Shaping a minibinder against a DUF2218 domain-containing protein

The starting design is a 90-residue minibinder that lays its second and third helices, and the loop between them, against a largely helical face of a DUF2218 domain-containing protein from Sedimenticola thiotaurini. Every structure and outcome here comes from computer prediction, with nothing measured at the bench.

Target sequence: MMTVTHIATGTGDIYLKKLCHYFARQVPATYSGTKARIEFPFAPCYIDIDQRQMKISIETDNQDALTEAENRLTEQLARLTQQDASTIRWVRSEPL

Starting binder sequence: SYRELLRRIERLGDNPEARRAYVEEADDDFDLLGDELRELRRSGRGRSRSGMTRREIDHMLDMLIEDMEEVADDPELRASFKDEVRELRQ

The two are predicted to dock like this:
């Protein structure tokens, strides 16, 4: 199962760094340029940015872990963007 | 200076890996957000070169202060750190 969110923002470079630093307190997290990877124990989380948006994706067969990761990321994204958590939407799909 | 405060936070012994990560974040934030604030003051624009408003920069600094409490439970260090952030905002 894969989950993806897209956050419309022009400050994705700052958000990418803040997310990595926050999660680096507990798990390995690295970033370079417009890309980042957060090493959750159950699966890597990928962040990709451009000038208009930030994309965050996770793929795992562990559905409970996927839900927990979505919730933790949503909480921090809501903090960063000052948006209501309900405006952050994850789209789940099965990879081909 | 804020670097001296960050070294004191890092030396607190409860969770050194989390403290090191926080100190790296705080050091990056002082450099980046300080530069963004100086740019906003100099240019007179409502947004920095990265696209941040003053309010958004202030929010990022507030988050940093909030997170300091999670990594270091020391009221004197917290007060000193808030003073450093206040200086940066001026």
């Amino acid at each position: 199962m894969m989950t993806v969110t897209h956050i419309a923002t022009g400050t994705g470079d700052i958000y990418l760094k803040k997310l990595c630093h926050y999660f680096a307190r507990q798990v390995p997290a690295t970033y370079s340029g417009t890309k980042a990877r957060i090493e959750f124990p159950f699966a890597p989380c990928y962040i990709d940015i451009d000038q208009r948006q930030m994309k965050i994706s996770i793929e795992t067969d562990n559905q409970d872990a996927l839900t927990e990761a979505e919730n933790r990321l949503t909480e921090q994204l809501a903090r960063l963007t000052q948006q209501d958590a309900s405006t952050i939407r994850w789209v789940r799909s099965e990879p081909l | 200076s804020y670097r001296e405060l960050l070294r004191r936070i890092e030396r607190l012994g409860d969770n050194p890996e989390a403290r090191r990560a926080y100190v790296e974040e705080a050091d990056d934030d002082f450099d980046l957000l300080g530069d963004e604030l100086r740019e906003l003051r100099r240019s007179g624009r409502g947004r920095s070169r990265s696209g941040m408003t003053r309010r958004e920069i202030d929010h990022m600094l507030d988050m940093l202060i909030e997170d300091m409490e999670e990594v270091a439970d020391d009221p004197e260090l917290r007060a000193s750190f808030k003073d450093e952030v206040r200086e940066l905002r001026q």

On the binder's second helix, Glu25 forms salt bridges with target Lys18 and Arg25 and rests against target His21. Binder Asp28 hydrogen-bonds to that histidine, Asp29 pairs with the lysine, and Ala18 and Ala21 lie against the arginine. From the binder's loop, Met52 reaches target Ile14. On the third helix, Met60 nestles against target Tyr15, Lys18 and Leu80, while His59, Met63, Glu66 and Asp67 gather around target Arg79.

What happens when p.Ala21Ile and p.Glu25Asn are made together in the binder's second helix? The mutant scores below the starting design. Ile21 touches target Ala24 and Arg25 as alanine does, but neutral Asn25 keeps only the contact with target His21 and gives up the salt bridges. Binder Asp67 also loses its pairing with target Arg25. Lost charge pairing is a plausible cause, though the bulkier isoleucine may contribute.

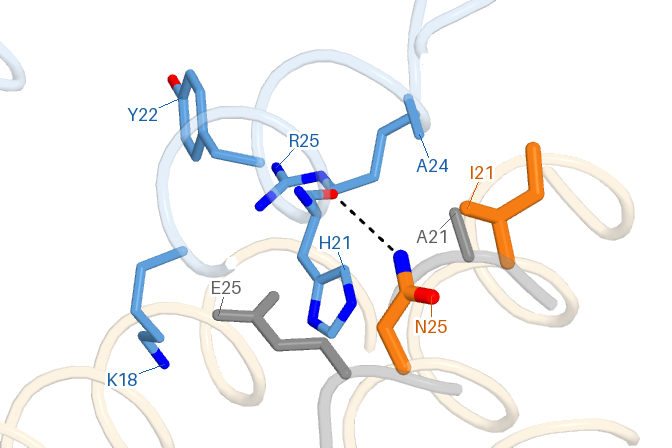
Binder replacements p.Ala21Ile and p.Glu25Asn near target Lys18, His21, Ala24 and Arg25, with old side chains in gray, new ones in orange and target residues in blue. These views use one predicted model apiece and draw its polar contacts as dashes; the description keeps to bonds found in a majority of the models.

How does p.Met60His fare in the third helix? It is a far poorer predicted binder than the starting design. Methionine offers a flexible, nonpolar chain to target Tyr15, Leu80 and Lys18, and a rigid, polar ring probably suits that patch badly. The mutant cannot be placed reliably on the target, so its contacts are unknown.

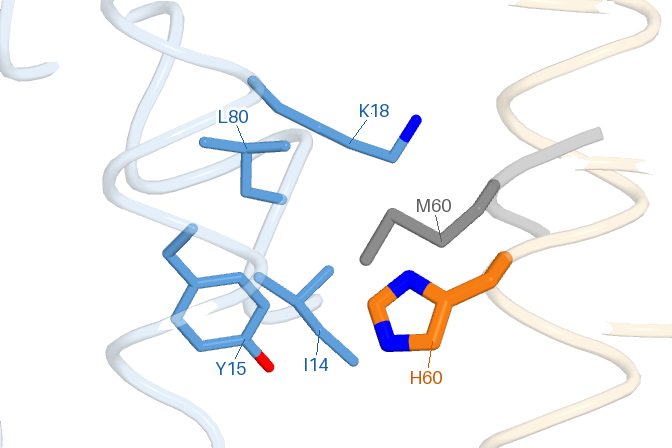
The p.Met60His replacement with target Ile14, Tyr15, Lys18 and Leu80.

And if p.Asp28Tyr in the second helix is combined with p.Met63Ala in the third? The prediction puts this mutant far behind the starting design, with no trustworthy arrangement of the complex. Tyrosine is much larger than the aspartate that hydrogen-bonds to target His21, and alanine lacks methionine's reach toward target Arg79 and Leu80. Either change could be responsible.

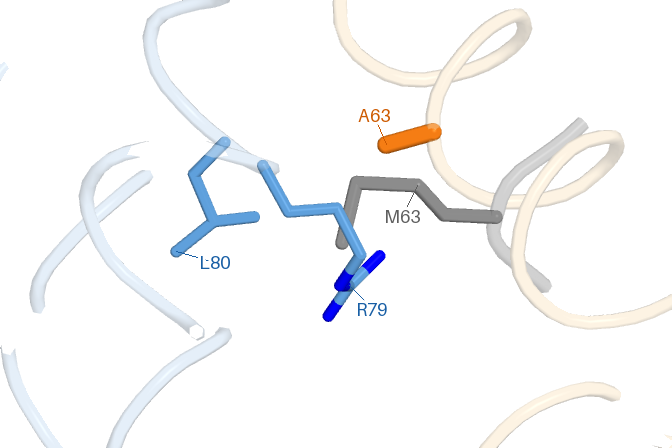
The p.Met63Ala replacement beside target Arg79 and Leu80.

What does p.Met52Leu do in the binder's loop? The modelled interaction gets stronger, and this mutant becomes the best design so far. Leu52 keeps the contact with target Ile14 and adds target Thr11. Binder Met60 shifts from target Lys18 toward Ile14, and a backbone hydrogen bond appears between binder Met63 and target Arg79. Branched leucine may fit this spot more snugly while preserving its nonpolar character. Leu52 is carried forward.

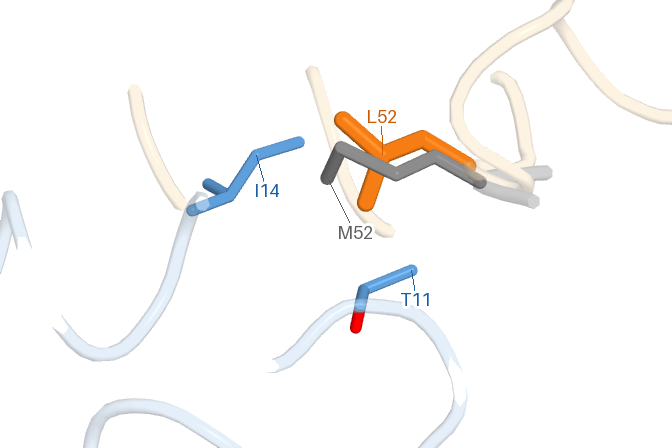
The p.Met52Leu replacement beside target Thr11 and Ile14.

What comes of changing that position again with p.Leu52Tyr, along with p.Arg55Ser in the third helix? The pair scores far below the best design so far. No dependable complex emerges, so only the old contacts offer clues. Tyrosine may be too bulky for leucine's place against target Thr11 and Ile14. Binder Arg55 merely grazes target Gln82, but serine favors helices less than arginine does and could share the blame.

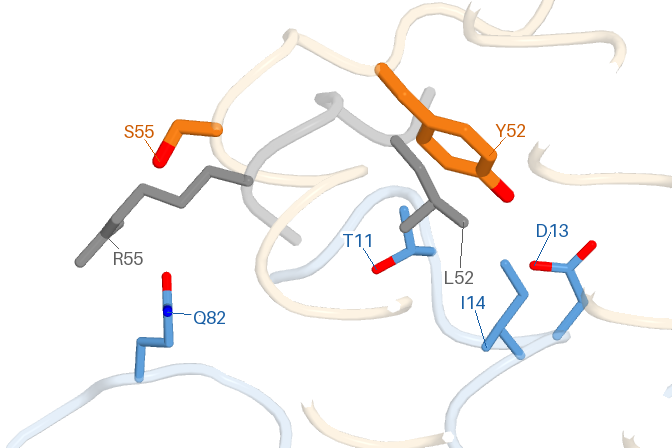
The p.Leu52Tyr and p.Arg55Ser replacements with target Thr11, Asp13, Ile14 and Gln82.

How does the second helix take p.Glu17Arg together with p.Glu25Asn? This mutant is predicted to bind more weakly than the best design so far. Binder Glu17 has no lasting contact with the target, and Arg17 only brushes target Ala24, Val27 and Pro28. Asn25 stays against target His21 and hydrogen-bonds to its backbone, but the salt bridges to target Lys18 and Arg25 are gone, which seems the likelier source of the loss.

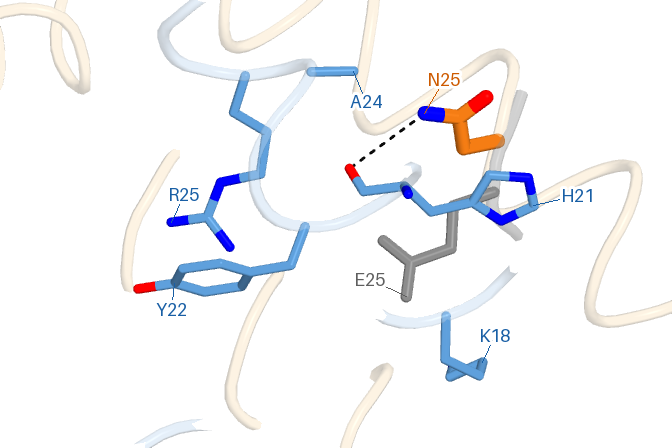
The p.Glu25Asn replacement among target Lys18, His21, Tyr22, Ala24 and Arg25.

What, then, does p.Glu25Asn do alone? It also comes out behind the best design so far in the prediction. Asn25 again exchanges the salt bridges for a hydrogen bond to the backbone of target His21. Binder Asp29 takes over from Asp28 in bonding to that histidine, and binder Ala21 loses touch with target Ala24 and Arg25. This replacement is thus enough to cause a loss, apparently because a neutral hydrogen bond cannot stand in for charge pairing.

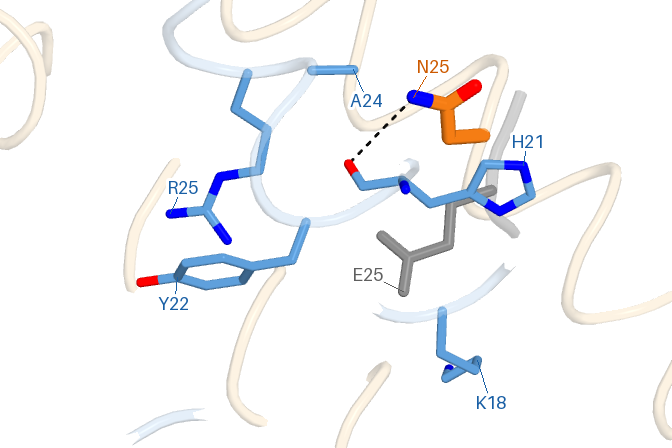
The lone p.Glu25Asn replacement with target Lys18, His21 and Arg25.

Suppose p.Glu25Ala is paired with p.Ser50Lys in the loop: what follows? The modelled interaction gets much weaker than that of the best design so far. Ala25 still touches target His21 but has no charge to offer. Whereas binder Ser50 skims target Gly10, Thr11 and Ile14, Lys50 leans on Ile14 and forms a salt bridge with target Asp13, and binder Leu52 loses target Thr11. The new salt bridge evidently does not offset the losses, which cannot be apportioned between the replacements.

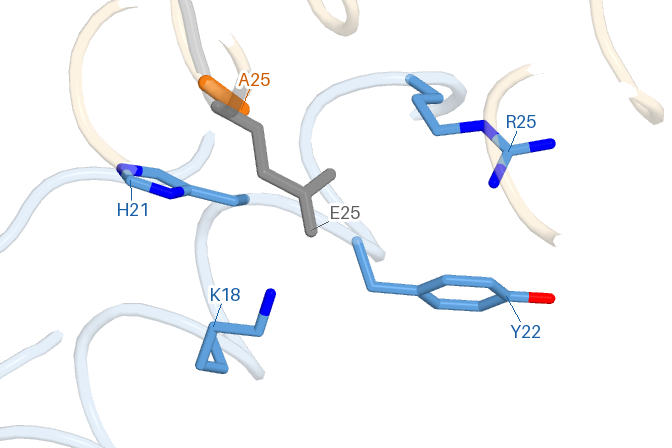
The p.Glu25Ala replacement with target Lys18, His21, Tyr22 and Arg25.

What about p.Glu25Asp and p.Arg55Lys, which each preserve the charge? The result is a poorer predicted binder than the best design so far. Asp25 rests against target His21 but makes no salt bridge with Lys18 or Arg25, and Lys55 drops the faint contact with target Gln82. Aspartate is one carbon shorter than glutamate, which suggests that position 25 needs reach as well as charge, although the lysine may play a part.

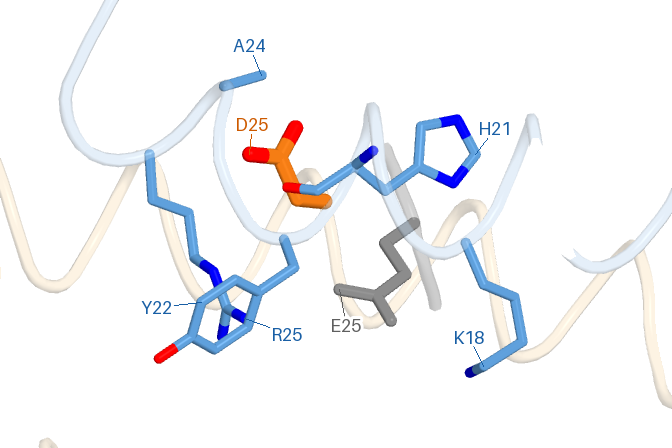
The p.Glu25Asp replacement near target Lys18, His21 and Arg25.

How does p.Met60His behave now that Leu52 is present? It scores far below the best design so far. In this setting binder Met60 lies against target Ile14 and Tyr15, while the histidine mutant finds no convincing position on the target. A polar ring facing nonpolar neighbors remains a reasonable explanation.

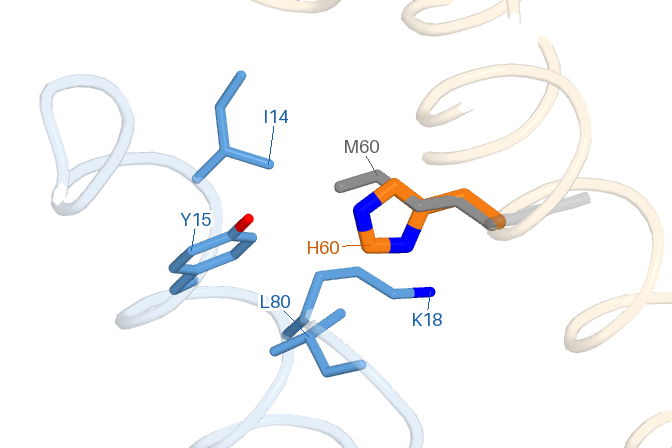
The p.Met60His mutant laid onto the earlier design's pose, with target Ile14, Tyr15, Lys18 and Leu80.

And what does the nonpolar alternative p.Met60Leu give? It is predicted to bind far more weakly than the best design so far, and its placement is too uncertain to read contacts from. Being hydrophobic is apparently not enough beside target Ile14 and Tyr15, where methionine's long, unbranched chain may be what fits. The very exchange that helps at binder position 52 is costly here.

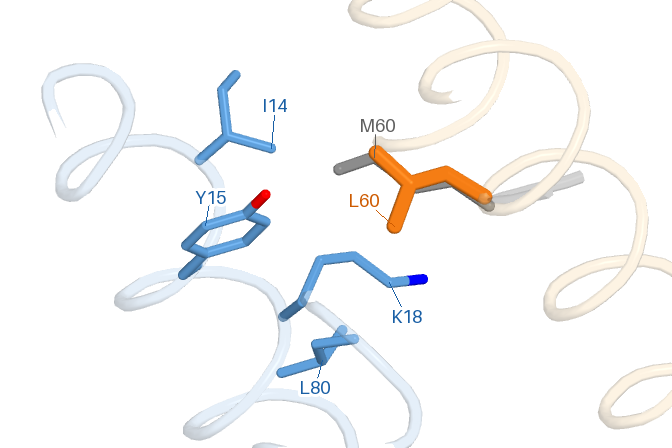
The p.Met60Leu replacement with target Ile14, Tyr15, Lys18 and Leu80.

What is the effect of p.Glu24Val in the second helix? In the prediction, the mutant falls behind the best design so far. Old and new side chains alike only graze target His21, so the contacts do not explain the result. Valine's weaker tendency to form a helix is one possibility.

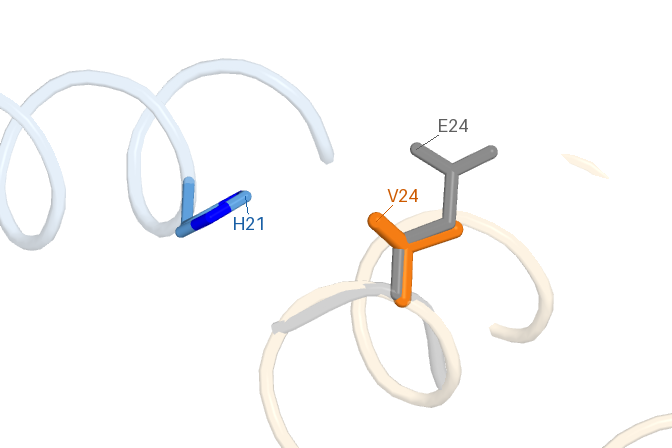
The p.Glu24Val replacement beside target His21.

Where do p.Glu17Arg and p.Leu33Phe, both in the second helix, leave the design? The mutant scores above the best design so far and takes its place, so both replacements are carried forward with Leu52. Unlike the glutamate, Arg17 settles against target Arg25 and Gln26, and binder Met60 regains target Lys18. Neither leucine nor phenylalanine at position 33 has a steady partner on the target. The long arginine may extend the interface, but phenylalanine could act within the binder, and neither is tested alone.

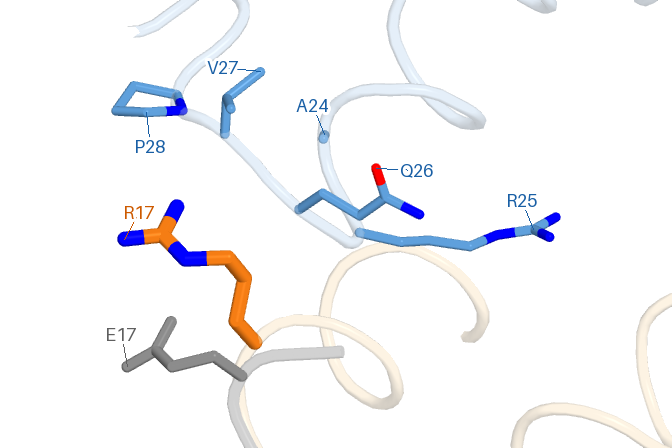
The p.Glu17Arg replacement near target Ala24, Arg25, Gln26, Val27 and Pro28.

What does p.Met60His do with Arg17 and Phe33 in place? The modelled interaction gets weaker than that of the best design so far, though the drop is smaller than in the earlier settings. His60 touches only target Tyr15, where methionine also reaches Lys18 and Leu80. This supports the idea that histidine cannot cover the same patch.

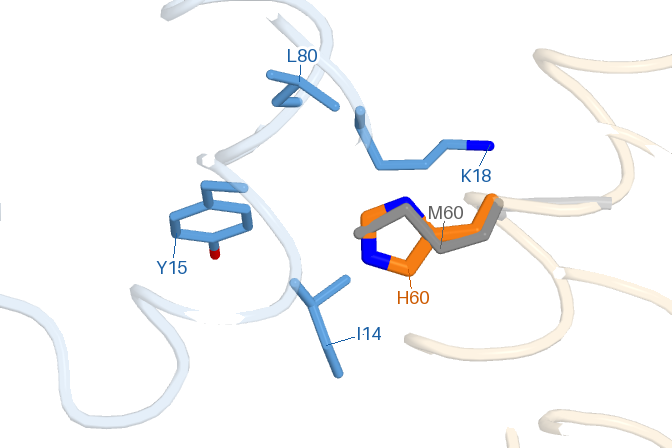
The p.Met60His replacement among target Ile14, Tyr15, Lys18 and Leu80.

What if the neighboring replacements p.His59Asn and p.Met60His are made together? This mutant comes out far behind the best design so far in the prediction. Binder His59 hydrogen-bonds to the backbone of target Arg79 and lies against Gln82. The smaller Asn59 stays against Gln82 and bonds to it instead, while His60 touches only target Lys18. Since the drop is larger than with p.Met60His alone, the asparagine appears to add a cost, perhaps through the lost backbone bond.

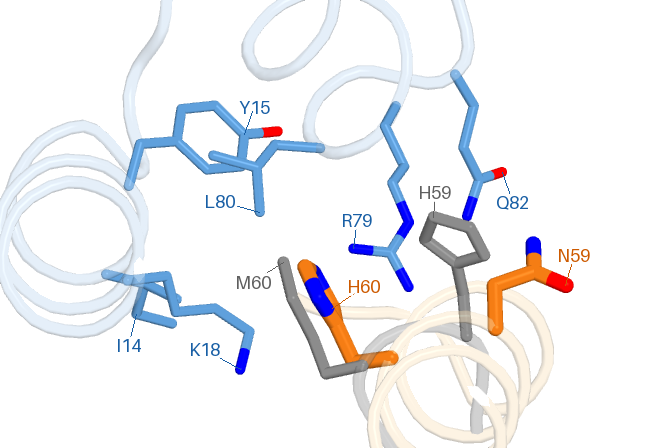
The p.His59Asn and p.Met60His replacements with target Tyr15, Lys18, Arg79, Leu80 and Gln82.

How does p.His59Asn fare when its partner is p.Phe30Tyr in the second helix? The mutant is a far poorer predicted binder than the best design so far, and how it would sit is unresolved. Binder Phe30 has no regular contact with the target, so losing histidine's bond to target Arg79 is a natural suspect. Tyrosine's added hydroxyl could also disturb the binder's own fold.

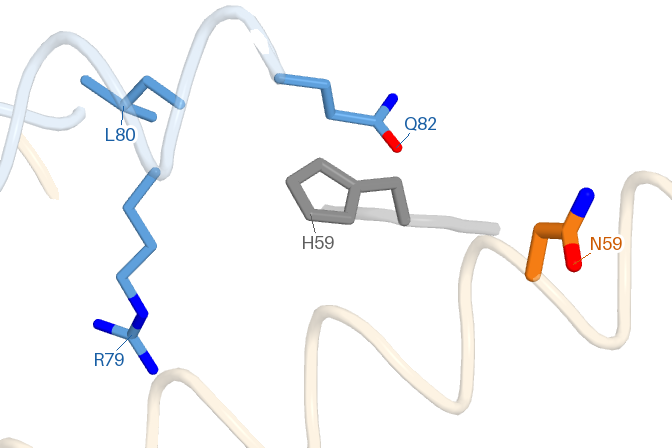
The p.His59Asn replacement, with the mutant laid onto the earlier design's pose, beside target Arg79, Leu80 and Gln82.

The best design overall carries p.Glu17Arg, p.Leu33Phe and p.Met52Leu. It is predicted to bind far more tightly than the starting design, and its interface is modelled with confidence.

Final binder sequence: SYRELLRRIERLGDNPRARRAYVEEADDDFDLFGDELRELRRSGRGRSRSGLTRREIDHMLDMLIEDMEEVADDPELRASFKDEVRELRQ

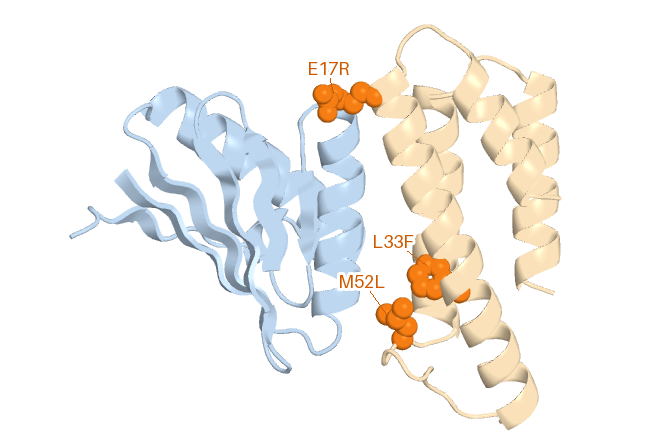
The whole final complex, with the target in pale blue, the binder in pale orange and the side chains that differ from the start as orange spheres.

Against this target, the predictions favor acidic side chains facing its Lys18, Arg25 and Arg79, arranged around closely fitted nonpolar contacts. On the binder, that means a glutamate with both charge and reach at position 25, supported by Asp29, Glu66 and Asp67, which are never varied. It also means flexible methionine at 60 against target Tyr15 and Leu80, and leucine at 52 against target Thr11 and Ile14. On the less direct evidence of paired replacements, the predictions favor histidine at 59 for the backbone of target Arg79, methionine at 63 for target Arg79 and Leu80, aspartate at 28 for target His21, and arginine at 17 together with phenylalanine at 33.

They disfavor shorter or neutral side chains at binder position 25, histidine or leucine at 60, valine at 24, and probably asparagine at 59 and a large aromatic ring at 52. At the center of this interface, the predictions appear to reward a side chain's length and shape as well as its charge or hydrophobicity.